An arginine projects from a helix of the target, a DUF4065 domain-containing protein from Bacillota, offering a charge to pair with and a long stem to pack against. A 74-residue minibinder covers this site with an acidic N-terminal loop and three helices. All structures and outcomes described here are computed, not measured.

Target sequence: MEFQAQNPIEVADFVIDLAKKDGKYVTNLQLQKILFFLQGYSLATFGEPLMNGDFSKWKYGPVQKNVYQSFRSYGSSPIVAGALDAYYDNGKLVLKRFPMIDQNSLGNEEVFQKIKIFTNKLLNKSAWQLVNMTHNHPSWKNNYNKIMQRCAADYNKDEILDCYKCNKDVLND

Starting binder: MDEEEDEFFEDDYFNLKEIERLYKILKRLFKRNPEKFDKYAQYFYRLSKTSKNPKKAKFLFNLFIRVYAYFNLL

Predicted starting complex, target first:
Amino acid sequence: MEFQAQNPIEVADFVIDLAKKDGKYVTNLQLQKILFFLQGYSLATFGEPLMNGDFSKWKYGPVQKNVYQSFRSYGSSPIVAGALDAYYDNGKLVLKRFPMIDQNSLGNEEVFQKIKIFTNKLLNKSAWQLVNMTHNHPSWKNNYNKIMQRCAADYNKDEILDCYKCNKDVLND
Amino acid sequence: MDEEEDEFFEDDYFNLKEIERLYKILKRLFKRNPEKFDKYAQYFYRLSKTSKNPKKAKFLFNLFIRVYAYFNLL
């Protein structure tokens, strides 16, 4: 199936909103792992990346830097609202919510529904579970020294895809 | 103390306890003196546009925005 890669902040806002509707909250760490496995799921299922941009290899696993920066002010606390576009215009604060992905932004309802179903499955996994999956995969494990020295290359598409495939049975439970 | 790039770390300019302490202080400031709160928020917004190290200023501005979100001023 063909669709355009989405803004990762808009995917994150969808994850946050979906969690809230279920009475759940995500932390920034948990959100990063959910986005990483959503990307792998999309590559495996549709042959297309769900979101544009790269994932970096950090101490606690993969990180989408733009999403990380957007929610950095929460530290390790639950994220209570999606990303905000905030600025001052003529001395007055303007606050606008970032959009979230939907069937229209993807241009395909079937793709969106499959993403939504899998996102719900990811929300049922602990952050620890998802971190361990990434740490046990060669893309992270074989780069441990470079990761600790903060000089590892970003994940490539094959690494993201393979990490999903290696874990797909547990992730889809 | 605003010179460092934090792109390599999950830990930023402040540890977790410091982030939550600042957030509580800012919530209290908002309730007691919302005009002063907004002046500080505007200062960090402007600093995020003009600073040599804008990431720290942007982080602090976003902490003010987190307070606005908490009080549901959207």

That arginine is target Arg72. Below, residues belong to the binder unless marked as the target's, and each trial modifies the current lead, initially the starting binder.

## Trial 1: Position 12

Aspartate 12, salt-bridged to target Arg72, changes to proline. The edit has no appreciable effect on predicted binding and is not kept. Pro12 rests against target Tyr60, perhaps offsetting the lost charge pair.

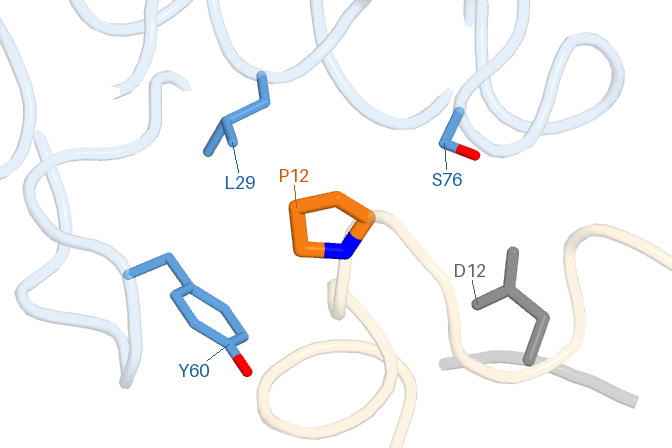
Aspartate 12 (gray, overlaid on the new pose) to proline (orange), with target Leu29, Tyr60 and Ser76 (blue). Only one of the repeated predictions is pictured each time, with dashes for its possible hydrogen bonds; a bond that most other predictions lack is treated as absent in the text.

## Trial 2: Positions 20 and 42

Glutamate 20, hydrogen-bonded to target Ser77, changes to asparagine, and glutamine 42, against target Tyr88, to leucine. This binder is predicted to bind more weakly than the current lead. Leu42 gains a backbone hydrogen bond to target Tyr88, but Asp38 releases that residue and the shorter Asn20 scarcely reaches its partner. Either loss could matter.

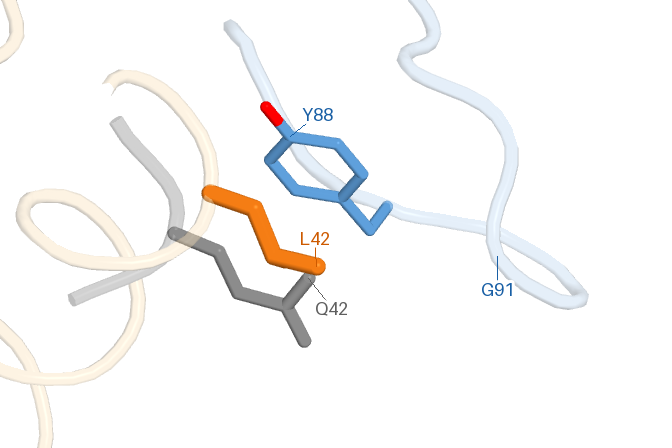
Glutamine 42 to leucine, with target Tyr88 and Gly91.

## Trial 3: Position 61

Phenylalanine 61, packed from helix 3 against target Ala86 and Tyr88, changes to leucine. The binder shows a predicted gain in affinity and becomes the current lead. Leu61 only grazes target Ala86, and Asp38 leaves target Tyr88. However, the binder shifts, bringing Glu5 to target Tyr60 and Glu7 to target Lys59 and Tyr60, which may explain the gain.

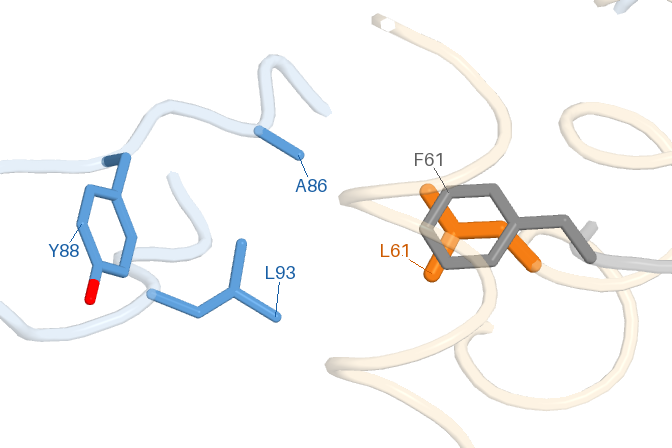
Phenylalanine 61 to leucine, with target Ala86, Tyr88 and Leu93.

## Trial 4: Positions 59 and 62

Phenylalanine 59, against target Arg72 and Ser73, changes to leucine, and asparagine 62, brushing target Ser70 and Ser73, to glutamine. With both in place, the binder is predicted to underperform the current lead. Leu59 keeps the same partners, and Gln62 hydrogen-bonds to the backbone of target Gln69. The cost may lie in helix 1, which loses packing against target Gly75 and Ser76.

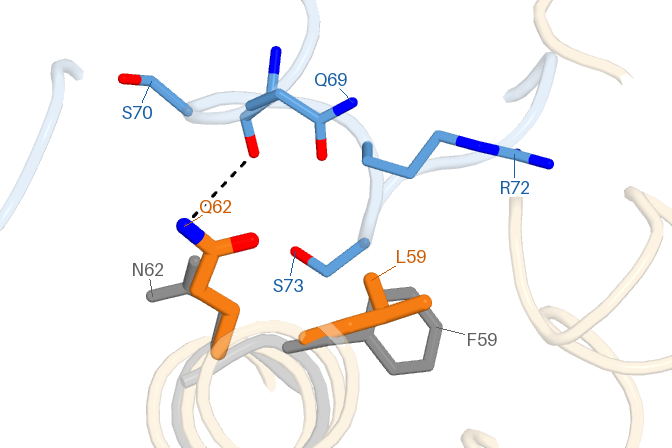
Phenylalanine 59 to leucine and asparagine 62 to glutamine, with target Gln69, Ser70, Arg72 and Ser73.

## Trial 5: Positions 42 and 63

Glutamine 42, now without a stable partner, changes to lysine, and leucine 63, against target Ser73, to isoleucine. The binder is expected to grip more loosely than the current lead. Lys42 packs against target Tyr88 and bonds to it through the backbone, while Ile63 keeps its partner. Loop losses, including Asp6's salt bridge to target Arg72, may outweigh the gains.

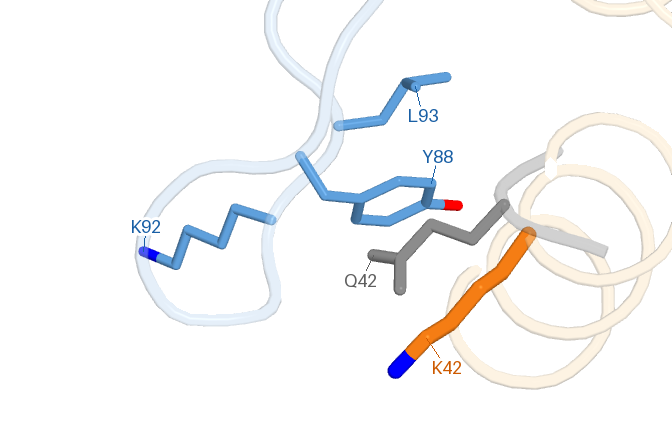
Glutamine 42 to lysine, with target Tyr88, Lys92 and Leu93.

## Trial 6: Positions 7, 11, 59 and 62

The edits are glutamate 7 to lysine, aspartate 11 to asparagine, phenylalanine 59 to tyrosine and asparagine 62 to histidine. Glu7 lies along target Trp58 to Tyr60, Asp11 is unengaged, and the other two adjoin target Ser73. Together the edits severely impair predicted binding. No reliable pose emerges, so contacts cannot explain why.

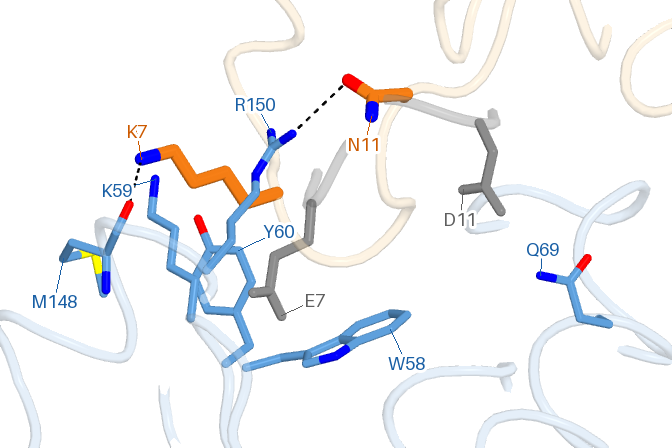
Glutamate 7 to lysine and aspartate 11 to asparagine, with target Trp58, Lys59, Tyr60 and Arg150.

## Trial 7: Positions 9 and 59

Phenylalanine 9, against target Trp58 and Arg150, changes to leucine, and phenylalanine 59, against target Arg72 and Ser73, to proline. This binder is predicted to bind far more weakly than the current lead, and its placement is uncertain. Proline may disrupt helix 3, although its effect is not isolated.

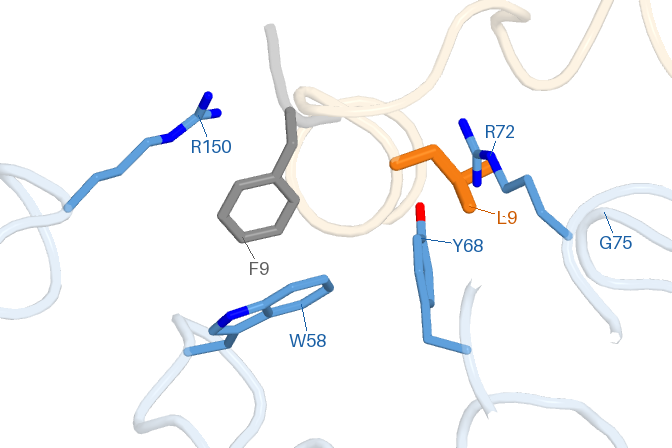
Phenylalanine 9 to leucine, overlaid on the earlier pose, with target Trp58, Tyr68 and Arg150.

## Trial 8: Positions 16, 38, 42 and 63

Leucine 16, against target Gly75 and Ser76, changes to aspartate; the unengaged aspartate 38 and glutamine 42 both to lysine; and leucine 63, against target Ser73, to isoleucine. Computed affinity rises, and this becomes the current lead.

Asp16 forms a salt bridge with target Arg72, and Lys42 engages target Tyr88, which Lys38 only skims. Since the edits at 42 and 63 lose ground in trial 5, Asp16 or Lys38 probably makes the difference, with the new charge pair the likelier explanation.

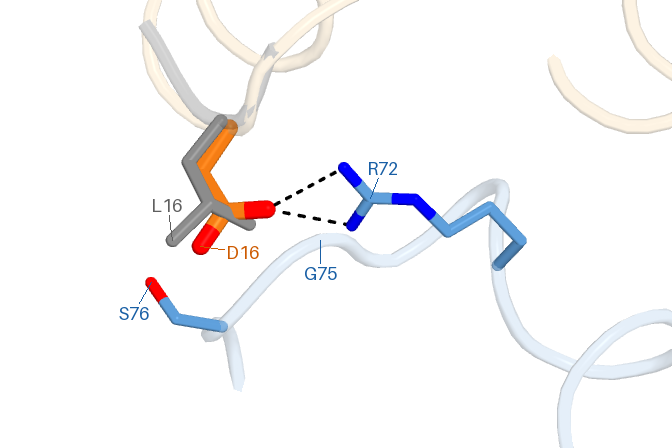
Leucine 16 to aspartate, with target Arg72, Gly75 and Ser76.

## Trial 9: Positions 5, 7, 45 and 66

Glutamate 5 changes to aspartate and glutamate 7 to glutamine, both now lacking stable partners. Tyrosine 45, against target Tyr87 and Tyr88, changes to phenylalanine, and arginine 66, contacting target Ser73 and Tyr74, to tryptophan. The binder is predicted to underperform the current lead badly, with no dependable pose. Losing arginine's hydrogen bond is one possible cause.

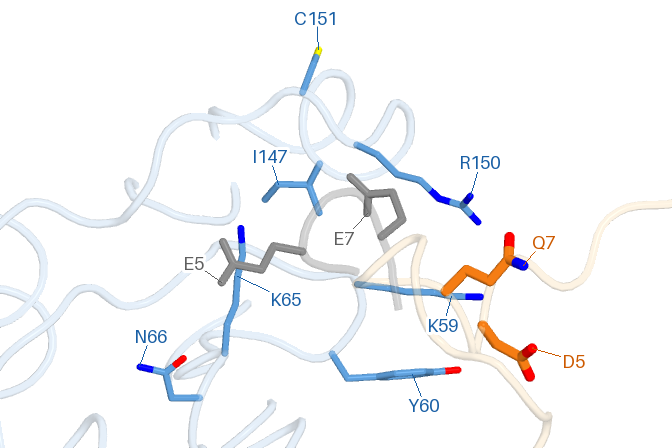
Glutamate 7 to glutamine and glutamate 5 to aspartate, overlaid on the earlier pose, with target Lys59, Tyr60 and Arg150.

## Trial 10: Positions 9 and 66

Phenylalanine 9, now unengaged, changes to methionine, and arginine 66, hydrogen-bonded to the backbone of target Ser73, to glutamate. The expected grip is far looser than the current lead's, and no trustworthy pose results. Glutamate cannot donate a hydrogen bond to a backbone carbonyl, which may contribute.

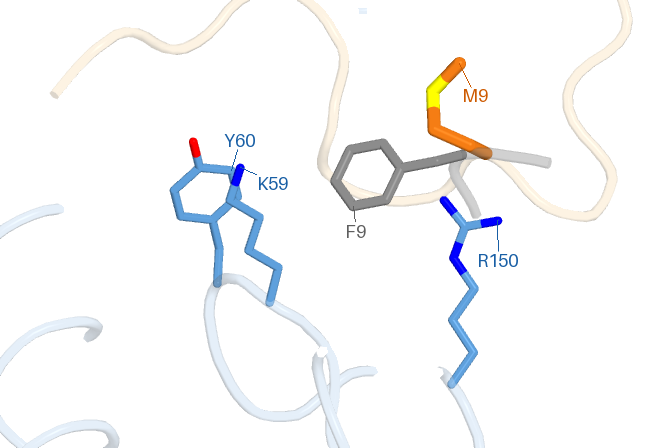
Phenylalanine 9 to methionine, with target Lys59, Tyr60 and Arg150.

## Trial 11: Positions 5 and 66

The unengaged glutamate 5 changes to proline, and arginine 66, contacting target Ser73 and Tyr74, to lysine. These edits greatly impair predicted binding. Lys66 retains those contacts and Pro5 meets target Leu29, Tyr60 and Trp128, but the binder moves and Asp12 leaves target Tyr68 and Arg72. That rearrangement may be the cost, and either edit could drive it.

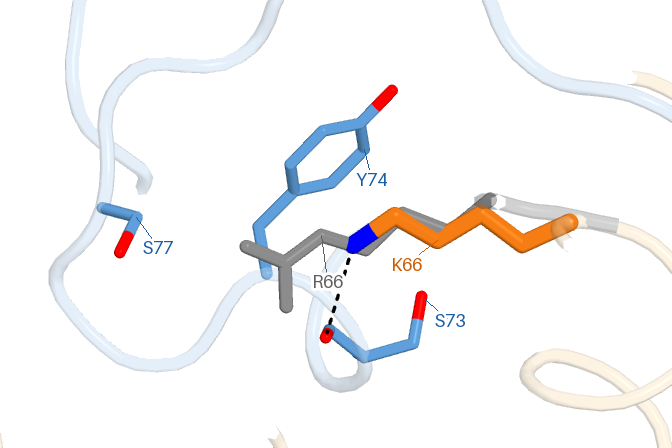
Arginine 66 to lysine, with target Ser73, Tyr74 and Ser77.

## Trial 12: Positions 4, 5, 10 and 65

Glutamate 4 changes to lysine, glutamate 5 to tyrosine, glutamate 10 to threonine and isoleucine 65 to asparagine. The first two are unengaged, Glu10 brushes target Arg150, and Ile65 rests on target Leu84 and Leu95. Predicted binding is weaker than the current lead's. Tyr5 and Thr10 gain packing, but polar Asn65 hardly meets the target's leucines, plausibly the larger effect.

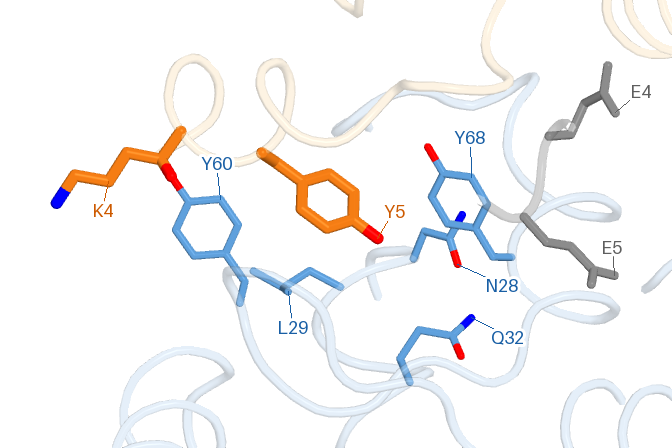
Glutamate 5 to tyrosine and glutamate 4 to lysine, the old binder overlaid on the new pose, with target Leu29, Tyr60 and Tyr68.

## Trial 13: Positions 7, 9, 14 and 41

Glutamate 7 changes to arginine, phenylalanine 9 to tryptophan, phenylalanine 14 to isoleucine and alanine 41 to valine. The first two are unengaged, Phe14's backbone hydrogen-bonds to target Arg72, and Ala41 grazes target Tyr88. Computed affinity falls below the current lead's. Arg7 reaches target Arg150, Trp9 target Tyr68 and Gln69, and Val41 target Leu93, but Ile14 loses the backbone bond, which may count for more.

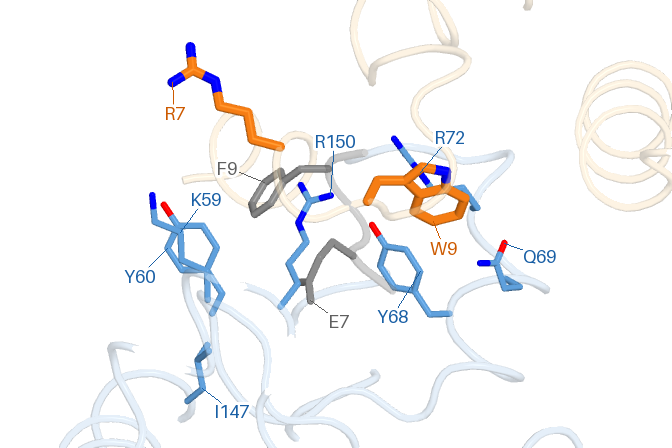
Phenylalanine 9 to tryptophan and glutamate 7 to arginine, with target Tyr68, Gln69 and Arg150.

## Trial 14: Positions 19 and 63

Isoleucine 19, against target Arg72, Ser73 and Gly75, changes to leucine, as does isoleucine 63, against target Ser73. The binder is predicted to fall far short of the current lead. Leu63 keeps its contact, but Leu19 sits loosely, the binder shifts, and Phe14 and Asp16 lose their bonds to target Arg72. Isoleucine's β-branched shape at 19 may help seat helix 1, though neither edit is tested alone.

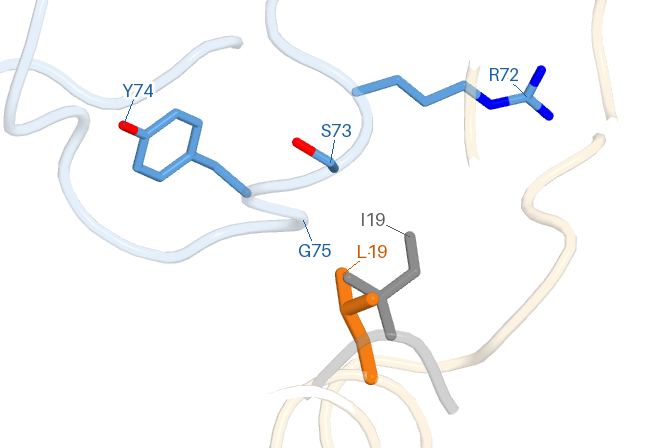
Isoleucine 19 to leucine, with target Arg72, Ser73, Tyr74 and Gly75.

## Trial 15: Positions 59 and 61

Phenylalanine 59, against target Arg72, changes to leucine, and the unengaged leucine 61 to phenylalanine. The binder is expected to grip more tightly than the current lead and replaces it. Leu59 contacts target Arg72 and Ser73, while Phe61 again covers target Ala86 and Tyr88. The added packing may explain the gain, although trials 3 and 4 suggest that its value depends on the surrounding sequence.

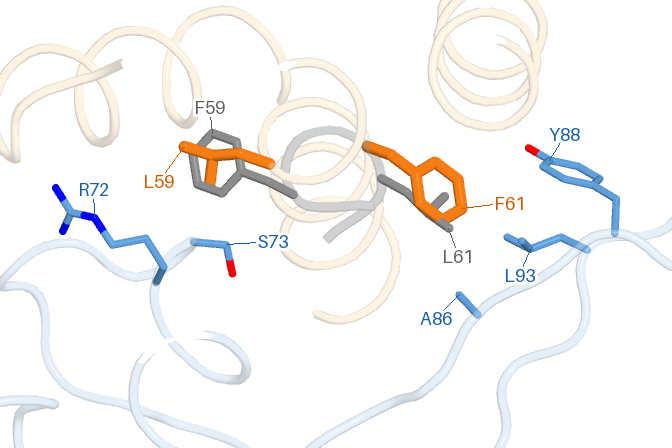
Phenylalanine 59 to leucine and leucine 61 to phenylalanine, with target Arg72, Ser73, Ala86 and Tyr88.

## What the predictions favor

The best design is that of trial 15, predicted to bind far better than the start. It carries Asp16, Lys38, Lys42, Leu59 and Ile63, with Phe61 restored.

Final binder: MDEEEDEFFEDDYFNDKEIERLYKILKRLFKRNPEKFKKYAKYFYRLSKTSKNPKKAKLLFNIFIRVYAYFNLL

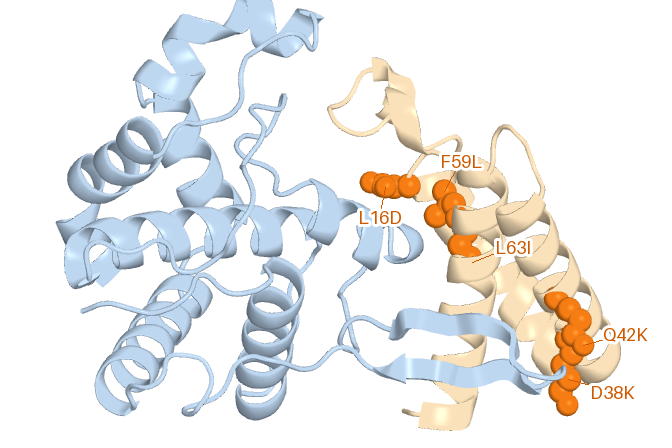
The final complex, with the target pale blue, the binder pale orange and side chains differing from the start as orange spheres.

The predictions favor surrounding target Arg72 with carboxylates at binder positions 12 and 16, a backbone hydrogen bond from Phe14, and nonpolar packing from Ile19 and Leu59. Nearby, they favor Arg66 against target Ser73 and Tyr74. Every variant replacing it fares far worse, even with lysine, although each carries other edits.

The target's strands appear to suit aromatic and aliphatic partners: Tyr45 and Phe61 around target Tyr88, supported by Lys42, and Ile65 and Tyr68 against target Leu93 and Leu95.

The predictions argue, on the evidence of combined edits, against proline within helix 3, a polar residue at 65, leucine at 19 and positive charges in the acidic loop. New contacts elsewhere often fail to improve a design when the network around target Arg72 loosens, so preserving that network appears to come first.